The target is a DUF4440 domain-containing protein from Nocardioides, and the sequence used here may be just one domain of it. The site is a largely hydrophobic stretch of beta strands, bordered by helical segments and a few charged side chains. The binder is a nanobody of 124 residues. Nothing here has been tested at the bench: all structures and effects on binding are computed.

Target: MGDDVAAMDALFAPGPATVRGDPSGLVVGHQQIHDFRVGRGGAPPRRVVDVHVQRLGPDAAVVVAVTARLQGGQGLQTQVWRRSDVHPGPAGWAVVAAHVS

Starting nanobody: QVQLQESGGGLVQAGGSLRLSCATSTHLSRAFTMAWFRQAPGKEREFVAVLRLALDDTDYANSVKNRFTISRDNAKNTVYLQMNSLKPEDTAVYYCAAMNALKARVRPEDVDNWGQGTQVTVSS

Predicted complex (target, then binder):
Amino acid sequence: MGDDVAAMDALFAPGPATVRGDPSGLVVGHQQIHDFRVGRGGAPPRRVVDVHVQRLGPDAAVVVAVTARLQGGQGLQTQVWRRSDVHPGPAGWAVVAAHVS
Amino acid sequence: QVQLQESGGGLVQAGGSLRLSCATSTHLSRAFTMAWFRQAPGKEREFVAVLRLALDDTDYANSVKNRFTISRDNAKNTVYLQMNSLKPEDTAVYYCAAMNALKARVRPEDVDNWGQGTQVTVSS
């Protein structure tokens, strides 16, 4: 799990409305999320332990994950996904909102 | 960490069928998204099919839609790719891929674990 910044940029929906938050604050906009990651040097390694999904129709879902940190302890992530037929890439899902703890 | 082993490749006539298998070293839980990619000589590894266990959802590259089906058998910790109506253009090494369920996009750089690949050759 080594390629972080470019891979993470591609997970988030482009445009100014995409949001990401964590205990240090809220970042609004795809470019701002990119800049946040570059300044941090990528995401800390985590392993997904469990996932719960609530679909909000055919084109949206709420994804809640329990993660394990390499240094110990658990984290939680909530992501909102949207599907788009015009989204570049084969699977057509993108993260429109994320909260990482 | 998760180990993936593909099998089922081989030589097949155009119009024929093959089923690829990918045995996983761990239980196929909602924490995983599984995918197949393929790589023809001189080309980059390209997406074929994805199974998102958390969403119970599948998707396919346009070039294989309605001909290929990804599926799973949780009791056997195995993912399958059923390939029907094979064409010479489907000739490639096929790779099983695993990634965590938080990967909304499915690209080679999103993959956490790769299998070693299995060759599929479709003759005319």

Residues are numbered sequentially along each chain, not by an antibody scheme. At the start, the nanobody's CDR1 sits by target V48, D50 and V51, CDR2 lies over V53, W81 and W93, and CDR3 runs from V48 across to A10 and L11. Every mutation is in the nanobody, and each candidate is built on the running best and compared with it.

What happens with K103V/R107M, both in CDR3?

Result: The candidate ranks far lower. K103 only grazes target L11 and W81, while R107 hydrogen-bonds to the backbone of target A7. With both positive charges replaced by hydrophobic groups, the nanobody has no reliable predicted placement. Methionine cannot reproduce arginine's hydrogen bond, but either mutation could be responsible.

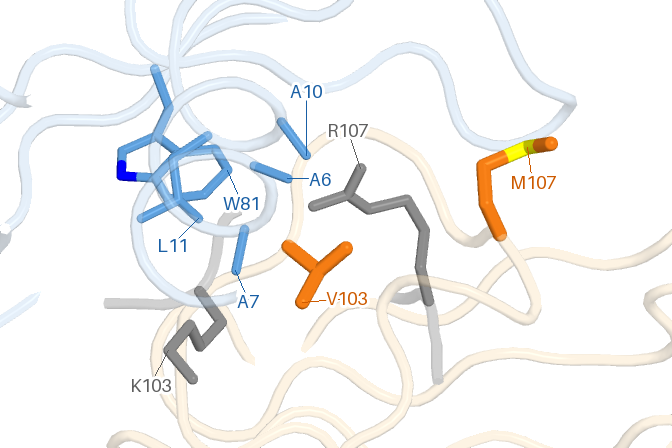
K103V/R107M with target A7, A10, L11 and W81; in the close-ups, old side chains are gray, new ones orange and target residues blue. Only one of the repeated predictions is pictured each time, with dashes for its possible hydrogen bonds; the text follows the consensus of the predictions, so the two can differ.

How does L55E/R107E, in CDR2 and CDR3, compare?

Result: It is a much poorer predicted binder, with no dependable binding geometry. Nanobody L55 rests against target V53, R55 and W81, where a glutamate would probably be costly to bury. Glutamate at 107 also cannot donate the hydrogen bond to target A7.

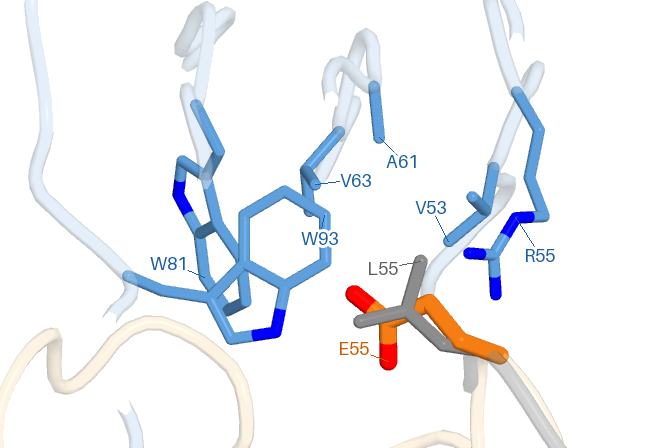
L55E with target V53, R55 and W81.

What does R30N/R52T, in CDR1 and CDR2, do?

Result: The pair is predicted to destabilize the complex greatly, and its arrangement becomes uncertain. Nanobody R30 forms a salt bridge with target D50 and a hydrogen bond to the V51 backbone, and nanobody R52 lies against target W81 and W93. The shorter, neutral replacements presumably lack the reach for these jobs.

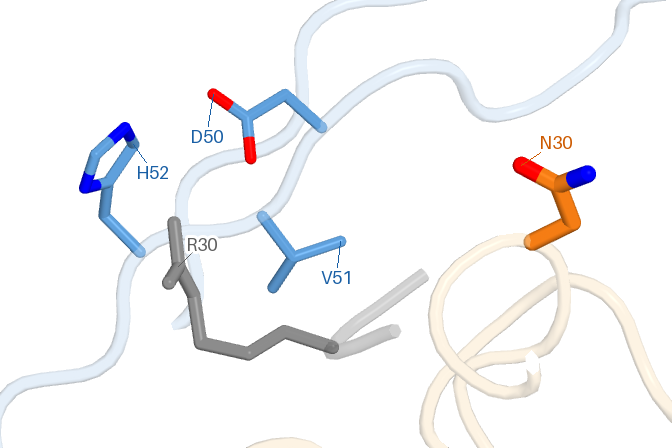
R30N with target D50, V51 and H52.

How does A31L in CDR1 fare?

Result: It ranks much lower, so the starting design remains the running best. A31 sits against target V48, and with leucine there no convincing complex emerges. The larger side chain may not fit this particular arrangement of the loops.

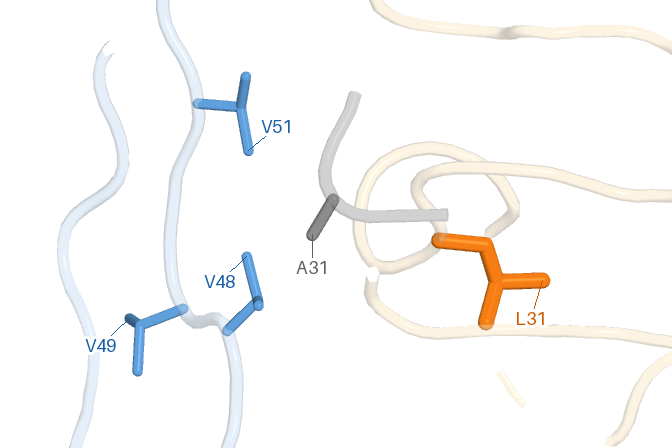
A31L with target V48, V49 and V51.

What follows from L102Q/A104L in CDR3?

Result: This candidate ranks higher and becomes the running best. L102 touched target V48, A65, Q77 and Q79. Q102 keeps A65, hydrogen-bonds to Q77 and makes a backbone hydrogen bond with W81. L104 retains alanine's contacts with target W81 and W93 and extends to V63.

Nearby, nanobody R105 trades target H87 for A91 and W93, while nanobody R52 comes close to the like-charged target R55. An amide beside target glutamines and a larger hydrophobe beside tryptophans both make chemical sense, but this comparison cannot divide the credit.

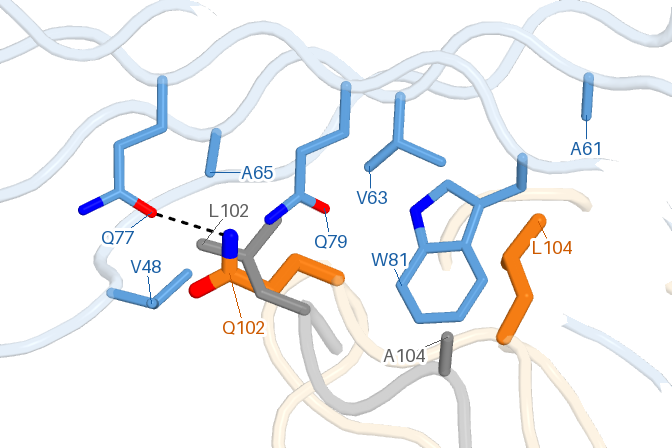
L102Q/A104L with target V63, A65, Q77, Q79 and W81.

What about R105Y/R107H, further along CDR3?

Result: The candidate is a far poorer predicted binder. R105 hydrogen-bonds to the backbone of target A10 and lies against L11, A91 and W93. Y105 touches A10, L11, W81, G89 and P90, but loses that bond. R107 by now hydrogen-bonds to the backbone of target A91, whereas H107 finds no lasting contact. Nanobody R30 also loses its salt bridge with target D50. The new packing apparently does not repay the lost polar interactions.

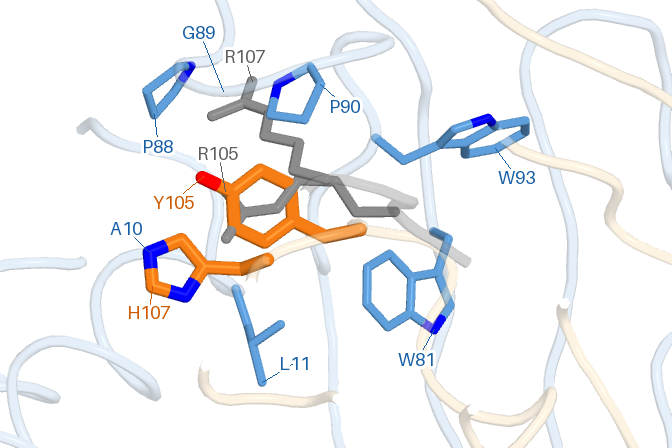
R105Y/R107H with target A10, L11, W81, G89 and P90.

What is the effect of R105A in CDR3?

Result: It ranks lower. Alanine merely brushes target L11, W81 and W93, and the hydrogen bond to A10 disappears. Across the interface, nanobody R30 lets go of target D50 and V51. This suggests that R105 helps position the whole nanobody, its long stem supplying packing and its tip a hydrogen bond.

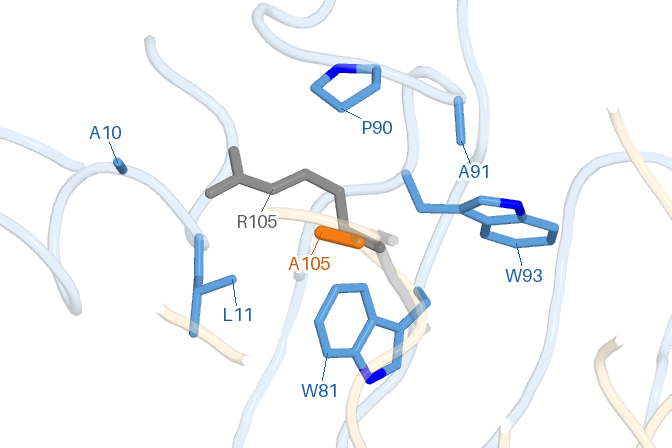
R105A with target A10, L11, W81 and W93.

Where does R30Y/D57S, in CDR1 and CDR2, land?

Result: It ranks far below the running best and cannot be placed with confidence. In the running best, nanobody R30 pairs with target D50 and hydrogen-bonds to V51 and H52, while nanobody D57 pairs with target R55. Neutral replacements remove both salt bridges, a plausible cause, although their separate costs are unknown.

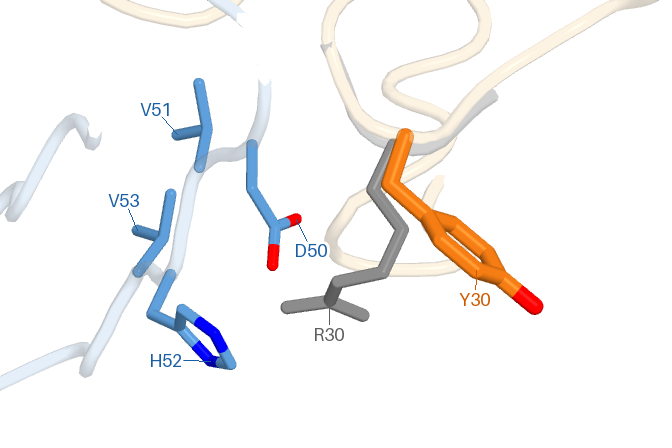
R30Y with target D50, V51 and H52.

How does K103I in CDR3 perform?

Result: The mutation is predicted to destabilize the complex severely, leaving no trustworthy geometry. K103 lies against target L11, which looks like a suitable neighbor for isoleucine, so the contact does not explain this. Isoleucine, like the valine tried earlier, branches next to the backbone and may disturb the loop's shape.

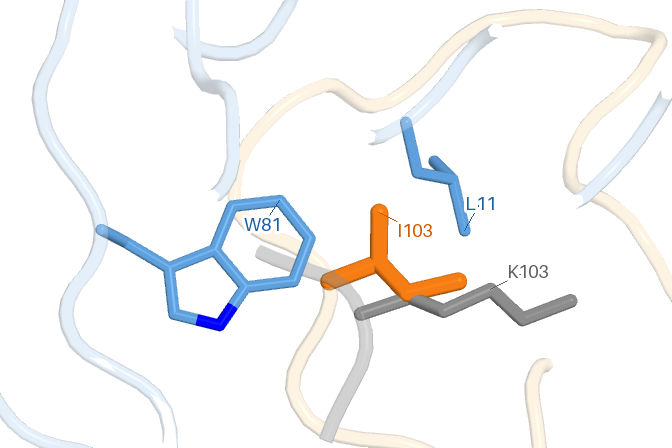
K103I with target L11 and W81.

What does D59E in CDR2 change?

Result: It gives a better predicted binder and is carried forward. D59 touched target P90. E59 keeps that contact, adds G89 and forms a salt bridge with target R83. The charge is the same, so the extra methylene probably helps by bringing the carboxylate within reach of the arginine.

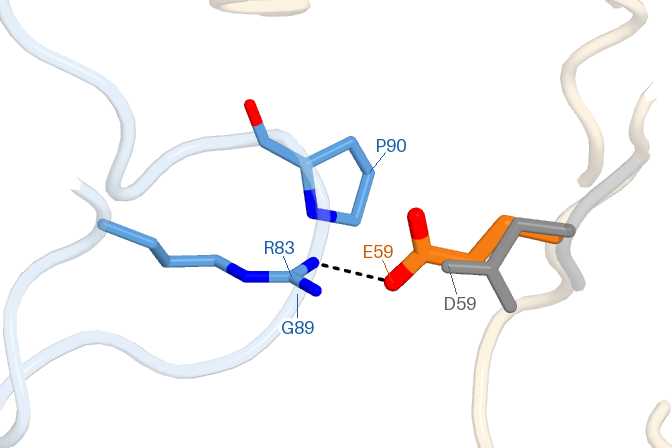
D59E with target R83, G89 and P90.

How does A31L/R107K, in CDR1 and CDR3, turn out?

Result: The pair is predicted to stabilize the complex and joins the running best. A31 had only glancing contact with target residues V48 to V51, whereas L31 settles against V49 and D50. K107 still touches target A91 but lacks arginine's hydrogen bond to it. Nanobody Q102 gains target V63, and nanobody R30 loses its bond to target H52.

A31L ranked much lower on the starting design. The intervening mutations may have made room for leucine, or R107K may matter. Either way, a mutation's value can depend on its surroundings.

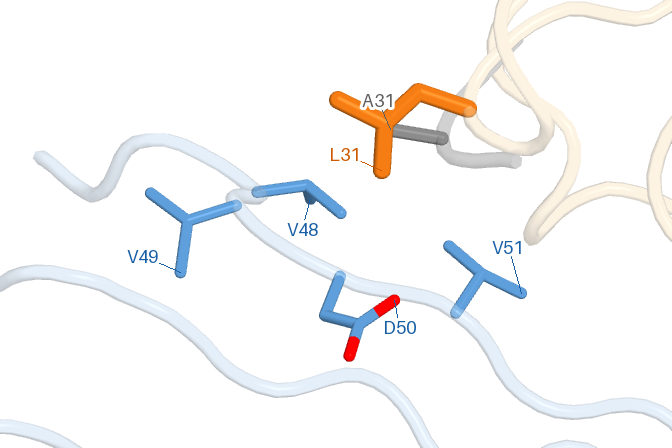
A31L with target V48, V49, D50 and V51.

What comes of V106P in CDR3?

Result: The candidate ranks much lower, with no well-defined complex. V106 lies against target P90, and their backbones share a hydrogen bond. Proline has no amide hydrogen to donate and restricts the backbone's angles, either of which could break this pairing.

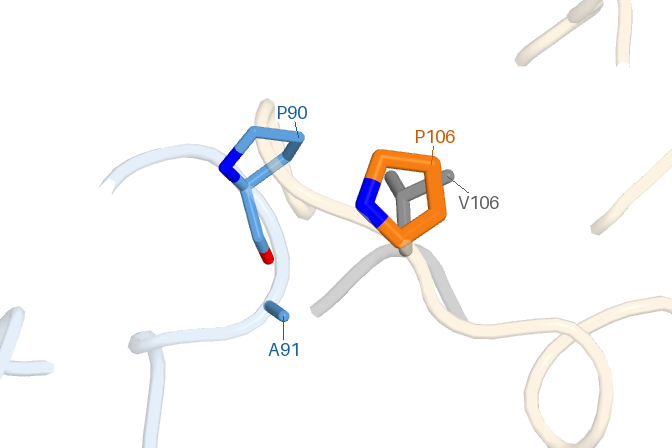
V106P with target P90 and A91.

And L31I/R105K, in CDR1 and CDR3?

Result: This is a much poorer predicted binder, and its position on the target is unresolved. Isoleucine changes the shape offered to target V49 and D50. Lysine keeps the charge at 105 but lacks arginine's flat, hydrogen-bonding tip, which may matter beside target A10 and W93. At least one of these conservative swaps, or their combination, is poorly tolerated.

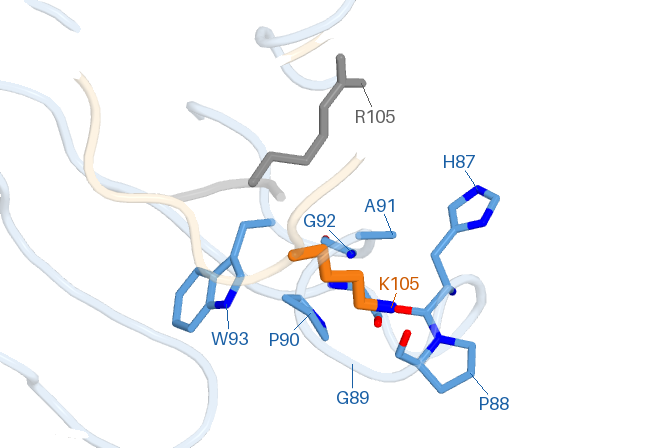
R105K with target P90, A91 and W93.

What happens with L104G in CDR3?

Result: It is predicted to destabilize the complex greatly, and no reliable placement remains. L104 nestles against target V63, W81 and W93. Glycine removes the whole side chain, probably leaving this hydrophobic patch unfilled and the loop more flexible.

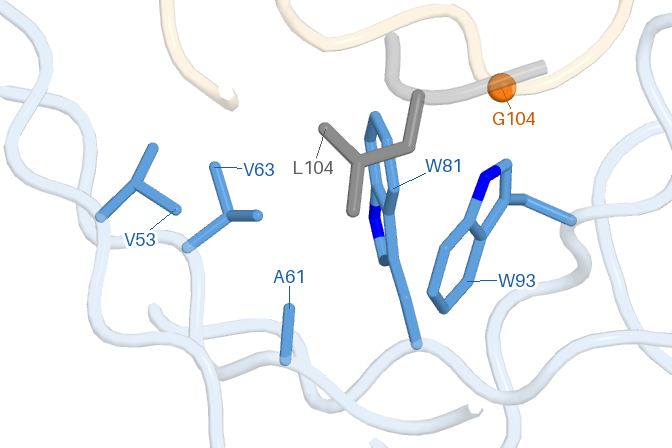
L104G with target V63, W81 and W93.

How does N100D/L104I in CDR3 compare?

Result: It ranks far lower and yields no credible complex. N100 touches target V48, so aspartate would put a charge beside a hydrophobic residue. Isoleucine has leucine's size but branches earlier, and may fit target V63, W81 and W93 less well. Neither explanation is tested separately.

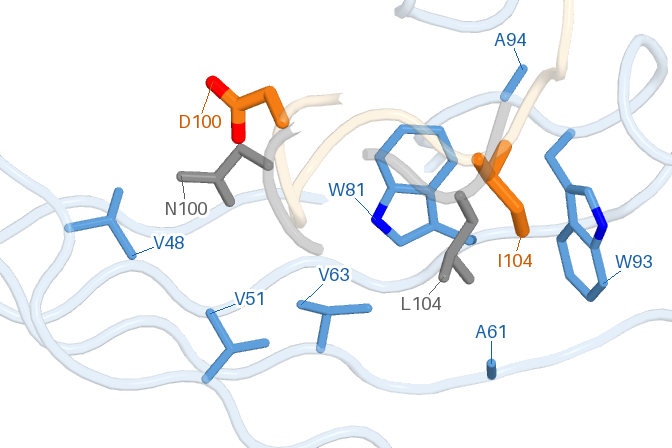
N100D/L104I with target V48, V63, W81 and W93.

What does L104Q/R105I do to the same loop?

Result: Predicted binding is much poorer, and the docking is uncertain. Glutamine would bring a polar amide to the target tryptophans that L104 covers, while isoleucine cannot make R105's hydrogen bond to target A10. Both positions appear to receive chemistry that does not suit their partners.

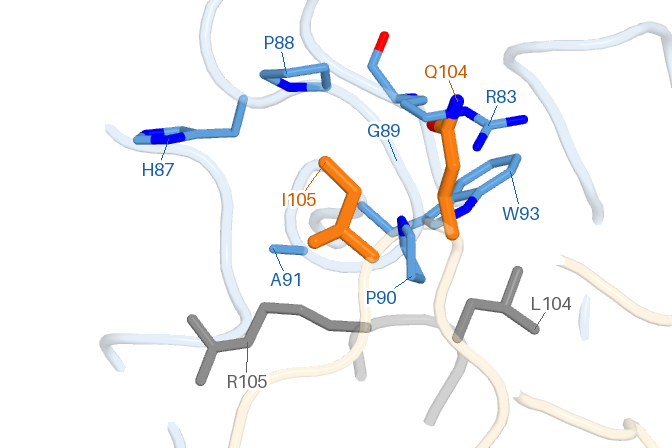
L104Q/R105I with target P90, A91 and W93.

Where does L31G/L104S, in CDR1 and CDR3, rank?

Result: It falls far below the running best, without a dependable structure for the complex. Glycine removes the side chain lying on target V49 and D50, and serine is small and polar for the patch at V63, W81 and W93. Lost packing at either place could account for this.

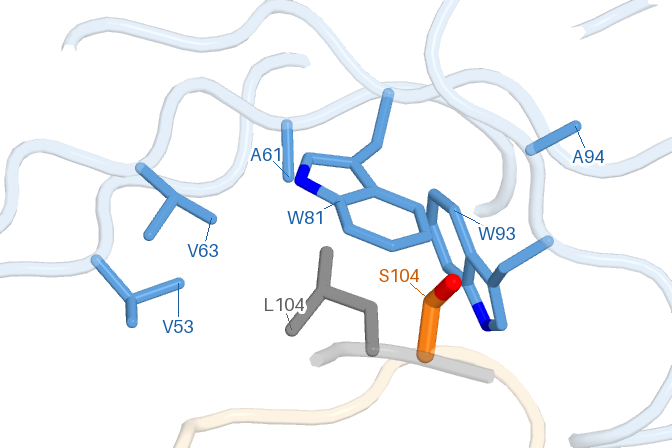
L31G/L104S is represented by L104S, with target V63, W81 and W93.

What is the effect of L104A in CDR3?

Result: The mutation is predicted to destabilize the complex sharply, and the nanobody no longer docks convincingly. It restores the starting residue, which touched target W81 and W93 but fell short of V63. Because nothing else changes, it shows that the predictions for this design depend on leucine, probably because it fills that space.

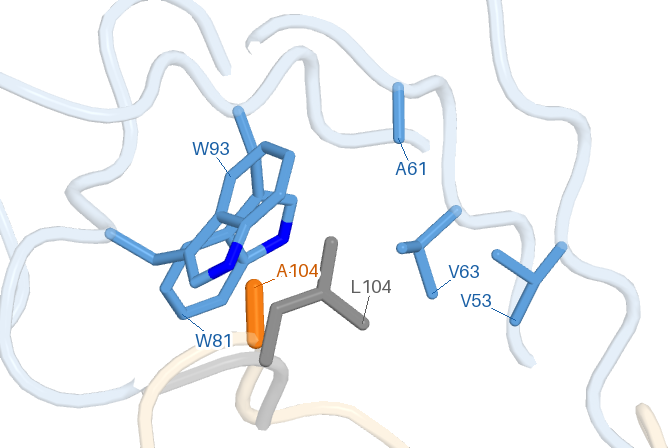
L104A with target V63, W81 and W93.

How does E59D/R105Y, in CDR2 and CDR3, fare?

Result: It is a far poorer predicted binder, with no secure placement. Aspartate at 59 previously made no salt bridge with target R83, and tyrosine at 105 previously lacked the hydrogen bond to target A10. The candidate probably gives up both interactions.

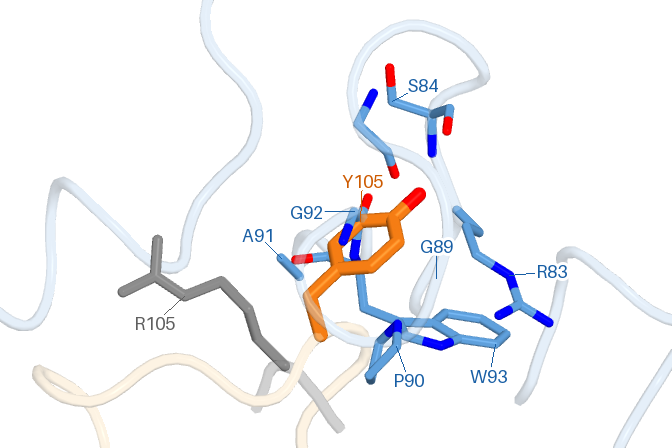
R105Y with target R83, G89, P90, A91 and W93.

The best design overall is the candidate that added A31L/R107K. It carries A31L/D59E/L102Q/A104L/R107K, ranks far higher than the starting nanobody and has a confidently predicted interface.

Final nanobody: QVQLQESGGGLVQAGGSLRLSCATSTHLSRLFTMAWFRQAPGKEREFVAVLRLALDDTEYANSVKNRFTISRDNAKNTVYLQMNSLKPEDTAVYYCAAMNAQKLRVKPEDVDNWGQGTQVTVSS

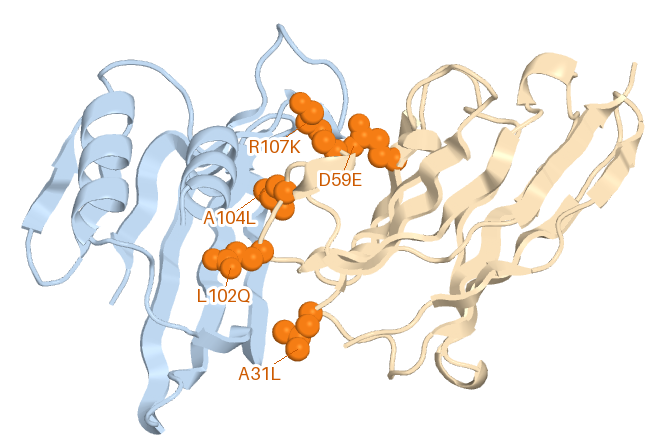
The whole final complex, with the target pale blue, the nanobody pale orange and the side chains that differ from the start as orange spheres.

For this target, the predictions favor a binder anchored by CDR3. They favor leucine at 104 against target V63, W81 and W93, and arginine at 105, lying along L11, A91 and W93 while hydrogen-bonding to the A10 backbone. Nanobody V106 adds a backbone hydrogen bond with target P90, and nanobody Q102 offers an amide to target Q77, although its benefit is never isolated.

Around that core, they favor acidic side chains that reach the target's arginines: nanobody E59 for R83 and, less directly tested, D57 for R55. Nanobody L55 covers target V53, and L31 suits target V49 and D50 in the final context.

The predictions argue against shrinking 104, replacing R105, or introducing proline at 106 or isoleucine at 103. Polar or charged groups on the hydrophobic patches also look unfavorable, though that evidence comes only from paired mutations.